The surface this nanobody is modelled to cover is a mostly helical patch on a stress-response A/B barrel domain-containing protein from Bacteroidota. Two stretches of the chain form it, mixing hydrophobic, polar and acidic side chains.

Target sequence: MLRHIVMMKFADRETRDKSARQVASLLNNLPDTVVSLKRMETGINLNTSHAAYDLVLTADFENKEGLEAYRIHPEHVAILNYLKPLVANSTVVDYFIKL

Starting nanobody: EVQLLESGGGLVQAGDSLRLSCAASGRTFSIHAMGWFRQAPGKEREFVAAISFSGSITYYADSVKGRFTISRDNAKNTVYLQMNSLKPEDTAIYYCAAGKIGLFRKVYSPENYEYWGQGTQVTVSS

The two are predicted to dock like this:
Amino acid sequence: MLRHIVMMKFADRETRDKSARQVASLLNNLPDTVVSLKRMETGINLNTSHAAYDLVLTADFENKEGLEAYRIHPEHVAILNYLKPLVANSTVVDYFIKL
Amino acid sequence: EVQLLESGGGLVQAGDSLRLSCAASGRTFSIHAMGWFRQAPGKEREFVAAISFSGSITYYADSVKGRFTISRDNAKNTVYLQMNSLKPEDTAIYYCAAGKIGLFRKVYSPENYEYWGQGTQVTVSS
């Protein structure tokens, strides 16, 4: 399995909770439409310090081909377009896991 | 929030076509699933069609499959219902609705929609 982790920090601190909840709701429904997406988990960070990120997703794919199919999927691209003006910073980690 | 205004209703004959439009306001329109519902006199509001927030997935009631097409234009904040081969039983007030954010598969129930338009009358004479 390939695990894909993304952490996001929103630009507007006053709306971050609302933005995080909205995006989490959209992401959590993606396994129902994106066949290659085997698992999706989201978390809103309890830590609100200046250095903390706001939202994390953890996604599992069978392989790199599955991750690429997710990356270009219209449902995922629509979420990215919504996120673009809202996100100040993001980071990504991809690695293989044993099941 | 989101405000919705339907247009394009009217009186037509069986077999005719109509196109309904639903103009939406609000910054979050592009992340709401959208639906069309209808209500005939003395009947409960029934599901007609829905479309995912991206526009890539559509849903239809069995009674309208092949005749009605839902679409959306997120740049114009508008959702459409193209109604072809209209029948007298299509006579109703048609309502545009915006789903709760995250609504995906449970599109058929009115309770999963949080914003509603005022409706537009469609009357199909035989």

All structures and binding effects here come from computation rather than experiment. Numbering is sequential along each chain, and every swap alters a nanobody binding loop (CDR1, CDR2 or CDR3). Each candidate is built from, and compared with, the working design, meaning the best so far.

What does R27M/I31F/S52P do in CDR1 and CDR2, given a starting design with no reliable placement on the target and thus no assignable contacts? Predicted affinity is lower. The placement stays uncertain, so contacts cannot explain why.

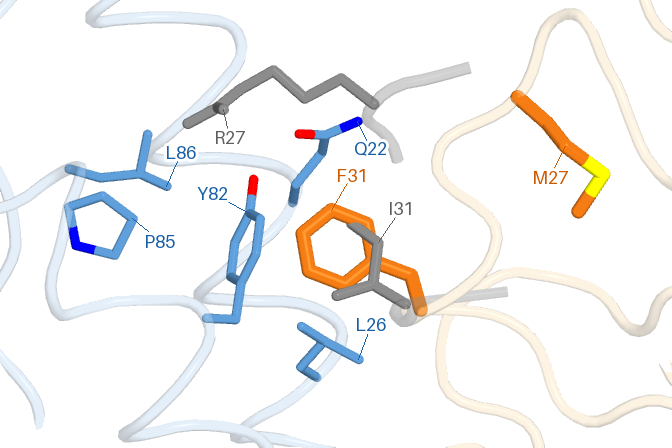
I31F and R27M are shown near target Leu26 and Tyr82, with old side chains gray, new ones orange and target residues blue. Throughout, dashed lines are the polar contacts of just the one model drawn; a bond that most other predictions lack is treated as absent in the text.

How does S30R/I57P/I101V, spread across all three loops, fare? The predicted effect is negative. Proline may restrict CDR2, but no dependable complex emerges to support that idea.

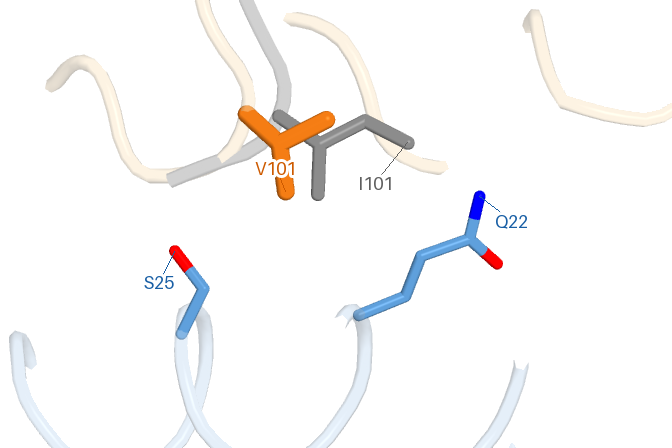
I101V is shown with target Gln22 and Ser25.

What about S56E/G102S, which adds an acid to CDR2 and a hydroxyl to CDR3? This candidate is expected to be a weaker binder. Its contacts also remain unresolved.

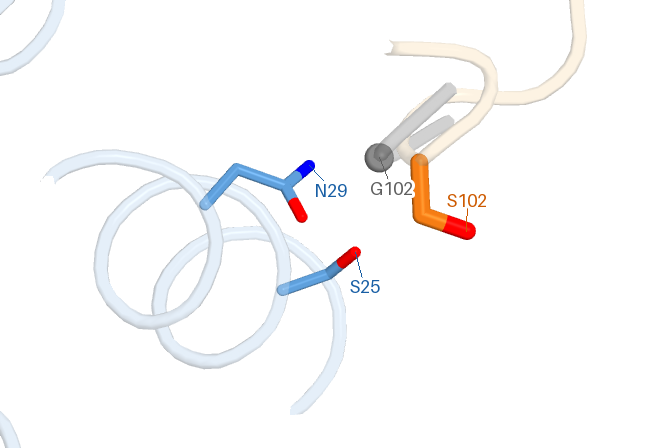
G102S is shown with target Ser25 and Asn29.

What follows when G99D/I101N makes CDR3 more polar? The pair is predicted to be deleterious, again without a trustworthy structure to interpret.

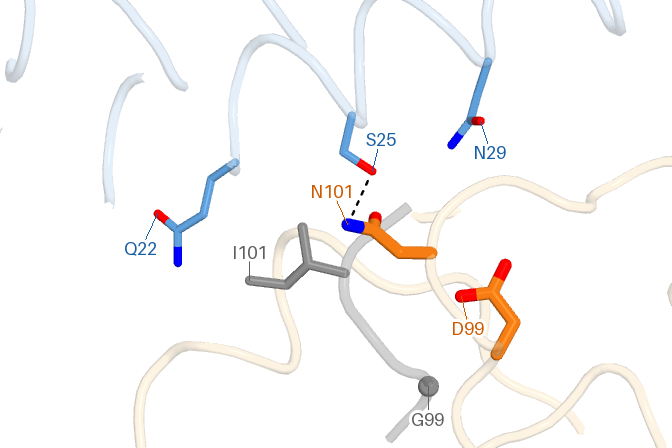
G99D/I101N is shown with target Gln22, Ser25 and Asn29.

How does R27Y/F53L/I101L, placing tyrosine in CDR1 and leucines in CDR2 and CDR3, compare? Predicted affinity is much higher, and this becomes the working design. A well-defined interface appears: Leu53 rests against target Ala78 and hydrogen-bonds through its backbone to target Glu75, while Leu101 lies against target Gln22 and Leu26. Tyr27 makes no persistent contact. The leucines plausibly fit the helices better than bulky phenylalanine and beta-branched isoleucine, though no swap is isolated.

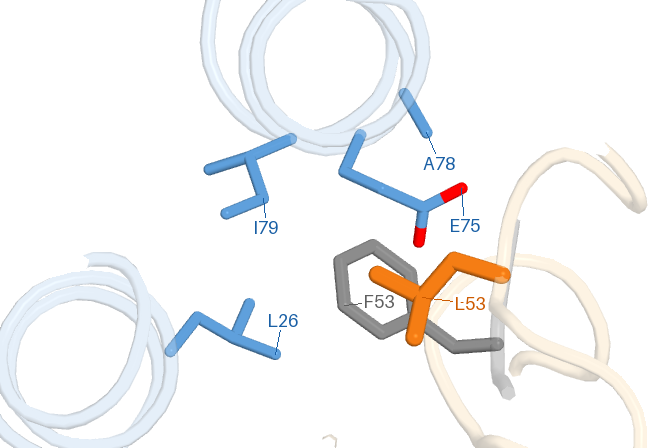
F53L is shown with target Glu75, Ala78 and Ile79.

What does S52G/R105A do, when Ser52 hydrogen-bonds to target Glu75 and CDR3's Arg105 leans on target Asp32, bonding to its backbone? It is predicted to destabilize the complex greatly, and the binding mode becomes uncertain. Both swaps remove hydrogen-bonding side chains, and losing a positive charge beside the aspartate may be especially costly.

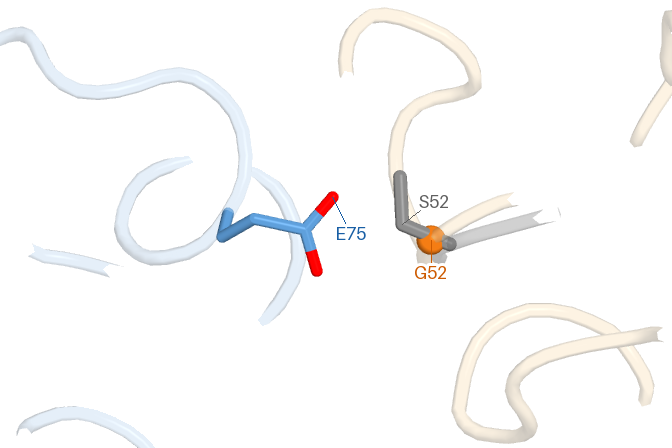
S52G is shown with target Glu75.

In CDR2, Ser52, Leu53 and Ser54 all hydrogen-bond to target Glu75, with Leu53 touching target Ala78 and Ser54 target Pro74, so what comes of S52H/L53V/S54V? The predicted effect is strongly negative, with no clear placement. Valine lacks Ser54's hydroxyl, and the added bulk at 52 and 54 may crowd the glutamate.

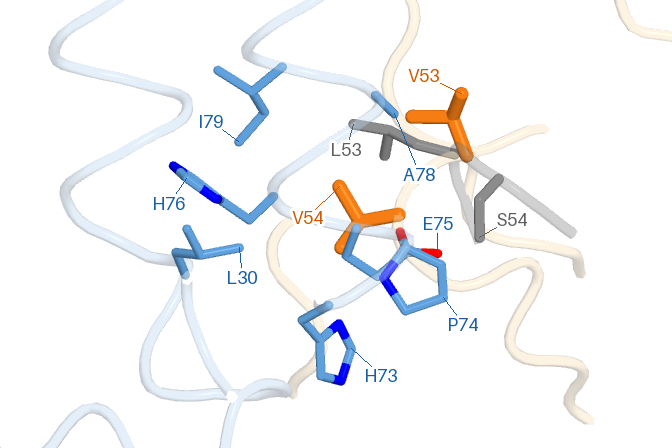
L53V/S54V is overlaid on the earlier design's pose, near target Pro74, Glu75 and Ala78.

What happens with S54D/L101W/F104Q, which replaces that same serine, the leucine against target Gln22 and Leu26, and a CDR3 ring resting on target Asn29, Leu30 and Thr33? A far weaker binder is expected, and its orientation is unresolved. Aspartate could repel target Glu75, tryptophan may be too large, and glutamine gives up aromatic packing.

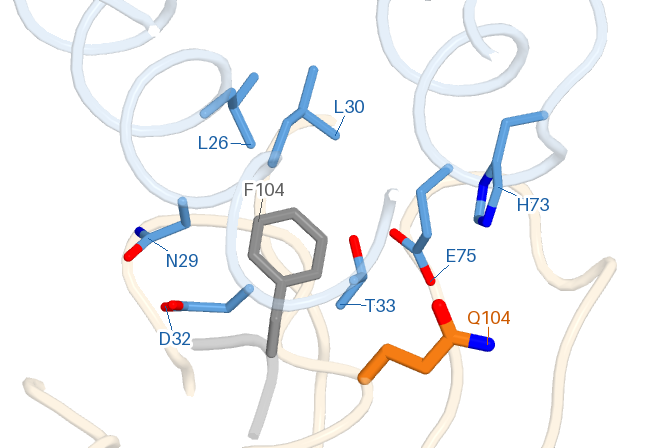
F104Q is shown with target Asn29, Leu30 and Thr33.

Gly102 hydrogen-bonds through its backbone to target Asn29, which Phe104 also touches, so how does G102D/F104H fare? Predicted affinity is much lower. Asp102 sits near the like-charged target Glu75, and His104 retains only target Thr33. Although Ser54 and Ile57 now press against that glutamate, Leu53 loses its backbone bond to it. Repulsion and reduced hydrophobic packing probably both contribute.

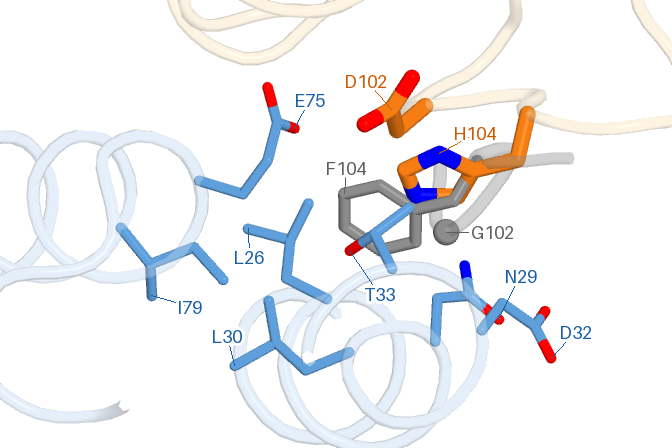
G102D/F104H is shown with target Asn29, Thr33 and Glu75.

What if L101I/G102S/F104P alters the CDR3 residues lying along the target from Gln22 to Thr33? The combination is predicted to be highly deleterious. Ile101 has no lasting contact and Pro104 only grazes target Asp32, while Ser102 touches target Asn29 and bonds to its backbone. That polar contact apparently cannot replace the lost packing.

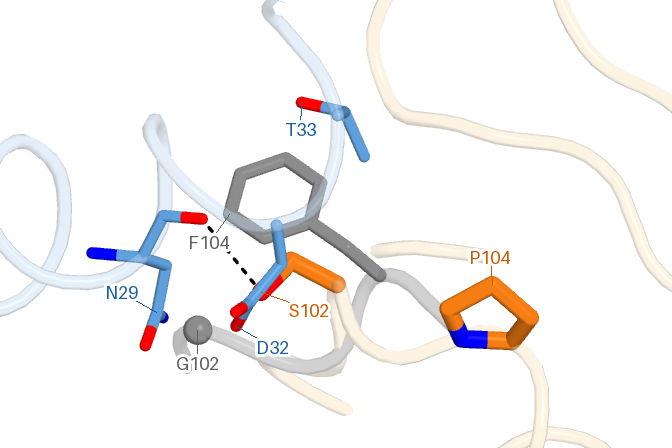
G102S/F104P is shown near target Asn29, Asp32 and Thr33, with the old binder overlaid on the new pose.

How does L101I/F104W compare, keeping an aliphatic residue by target Gln22 and Leu26 and an aromatic one by target Asn29, Leu30 and Thr33? It is expected to bind more weakly. Ile101 keeps leucine's partners, but Trp104 holds only target Thr33, and Gly102 loses its bond to target Asn29. This suggests that the larger ring fits poorly and shifts the loop.

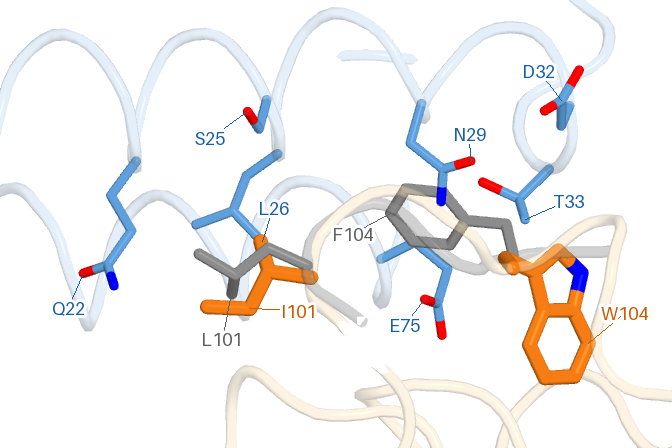
L101I/F104W is shown with target Gln22, Leu26, Asn29 and Thr33.

What does S54M/I57Y/L101H do, where Ser54 bonds to target Glu75, Ile57 brushes target Thr33 and Glu75, and Leu101 meets target Gln22 and Leu26? The predicted effect is sharply negative, leaving no reliable complex. Methionine cannot reproduce the hydroxyl's bond, and histidine may be too polar for leucine's place. Tyrosine's share is unclear.

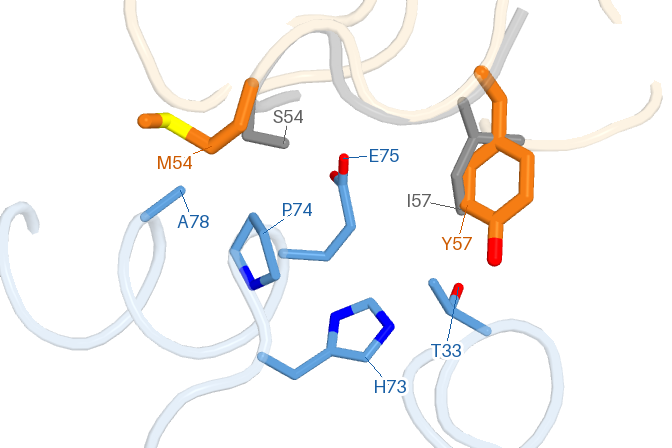
S54M/I57Y is shown with target Thr33, Pro74 and Glu75.

What about L53F/L101G, which restores phenylalanine beside target Ala78 and removes the side chain facing target Gln22 and Leu26? Predicted affinity falls steeply, and the placement is again uncertain. Tyr27 is still present, so it seems unable to sustain the interface without the leucines.

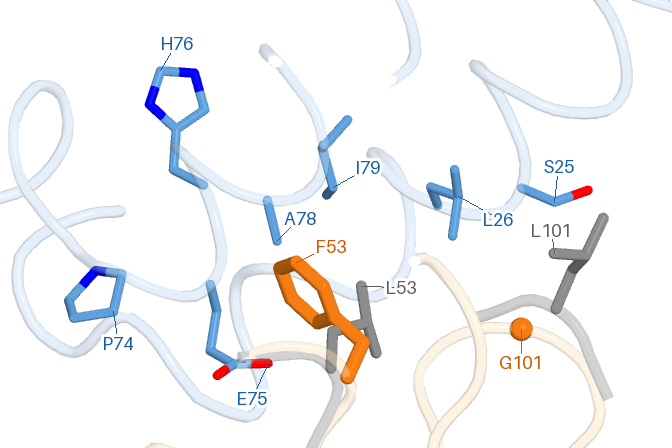
L53F/L101G is overlaid on the earlier design's pose, near target Leu26, Glu75 and Ala78.

How does S52G/S109K fare, given that Ser52 bonds to target Glu75 and CDR3's Ser109 has no regular partner on the target? It is predicted to be beneficial and becomes the working design. Gly52 hardly reaches the glutamate and binder Ser56 loses its bond to it, but Ile57 and Phe104 now settle against it. Lys109 makes no lasting contact. Glycine may allow closer packing, or lysine may complement the acidic patch from a distance; their effects are not separated. The earlier predicted loss with S52G/R105A now points toward R105A.

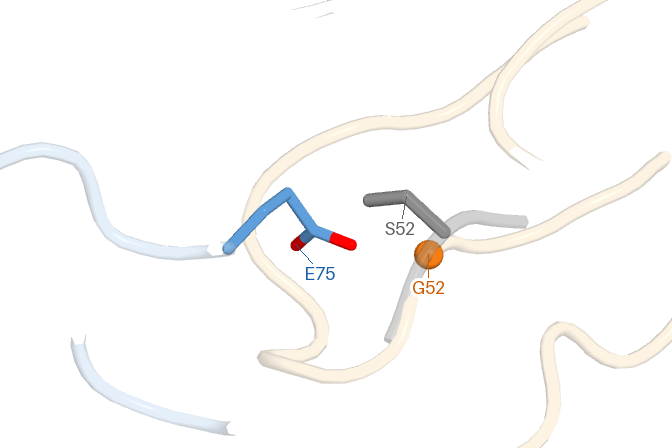
S52G is shown beside target Glu75.

With Leu101 against target Gln22 and Leu26, and Arg105 now in a salt bridge with target Asp32, what does L101I/R105A do? It is predicted to destabilize the complex severely, and no clear binding mode remains. Isoleucine kept leucine's contacts in one earlier candidate, so the missing arginine is the likelier cause.

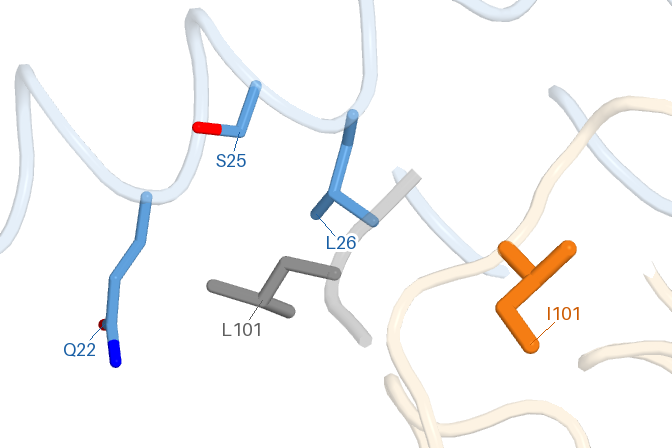
L101I is overlaid on the earlier design's pose, near target Gln22, Ser25 and Leu26.

What comes of S54G/G102N/F104Q, at residues that respectively bond to target Glu75, bond to target Asn29, and pack between the two? A much weaker binder is expected, with unresolved contacts. Losing the hydroxyl and the ring could loosen both loops, while asparagine may not fit glycine's place.

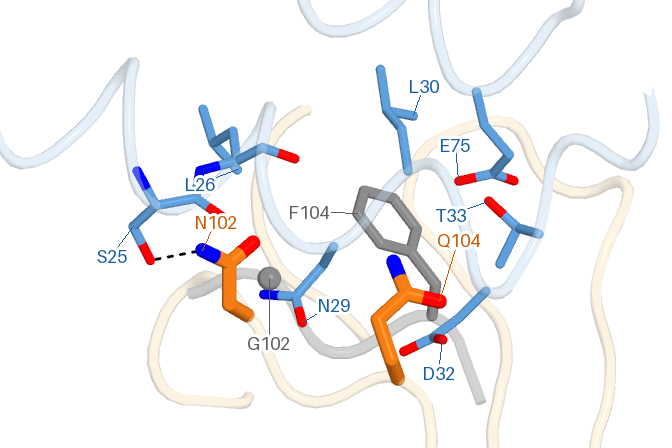
G102N/F104Q is shown with target Asn29, Leu30, Thr33 and Glu75.

What happens when L53F/S54E changes the CDR2 pair touching target Pro74, Glu75 and Ala78? Predicted affinity is far lower, and the nanobody has no dependable placement. The new glutamate would likely repel the target's, and phenylalanine may overfill leucine's space.

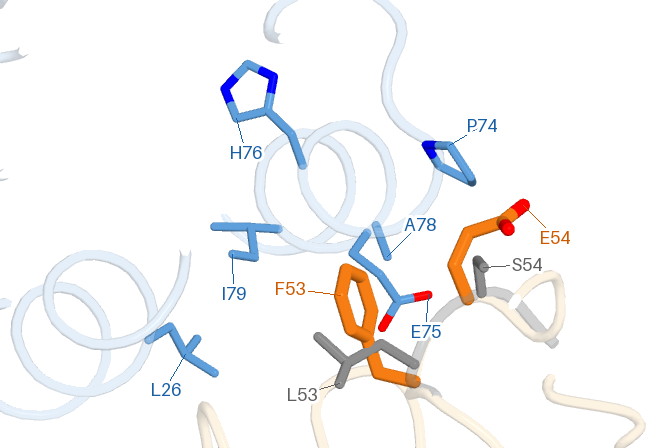
L53F/S54E is overlaid on the earlier design's pose, near target Pro74, Glu75 and Ala78.

The best design overall carries R27Y/S52G/F53L/I101L/S109K. It has a confidently modelled interface and is expected to bind far more strongly than the starting nanobody.

Final sequence: EVQLLESGGGLVQAGDSLRLSCAASGYTFSIHAMGWFRQAPGKEREFVAAIGLSGSITYYADSVKGRFTISRDNAKNTVYLQMNSLKPEDTAIYYCAAGKLGLFRKVYKPENYEYWGQGTQVTVSS

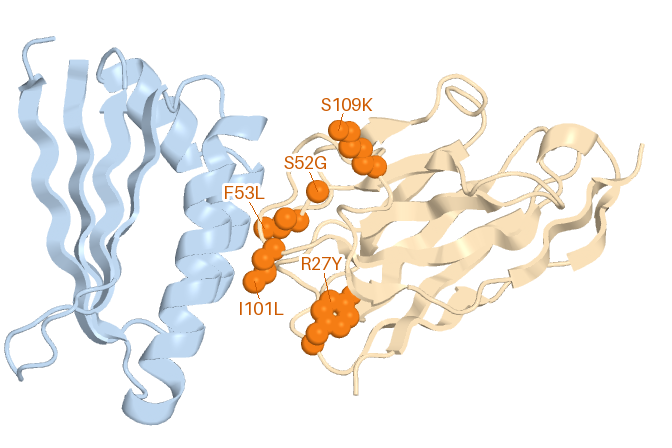
The final complex shows the target in pale blue and the binder in pale orange, with side chains that differ from the start as orange spheres.

The predictions favor a binder that combines closely fitting hydrophobic side chains with partners for the target's acids. In CDR2, that means leucine at 53 against target Ala78, and serine at 54 touching target Pro74 and hydrogen-bonding to target Glu75. In CDR3, they favor leucine at 101 against target Gln22 and Leu26, glycine at 102 bonding to target Asn29, phenylalanine at 104 spanning target Asn29, Leu30, Thr33 and Glu75, and arginine at 105 pairing with target Asp32. In CDR1, Thr28 and Ile31 add packing against target Tyr82.

Because the swaps came in groups, these preferences are inferences. The predictions argue against acids at binder positions 54 and 102, against removing the hydroxyl at 54 or the charge at 105, and against substantially changing side-chain size or polarity at 53, 101 and 104.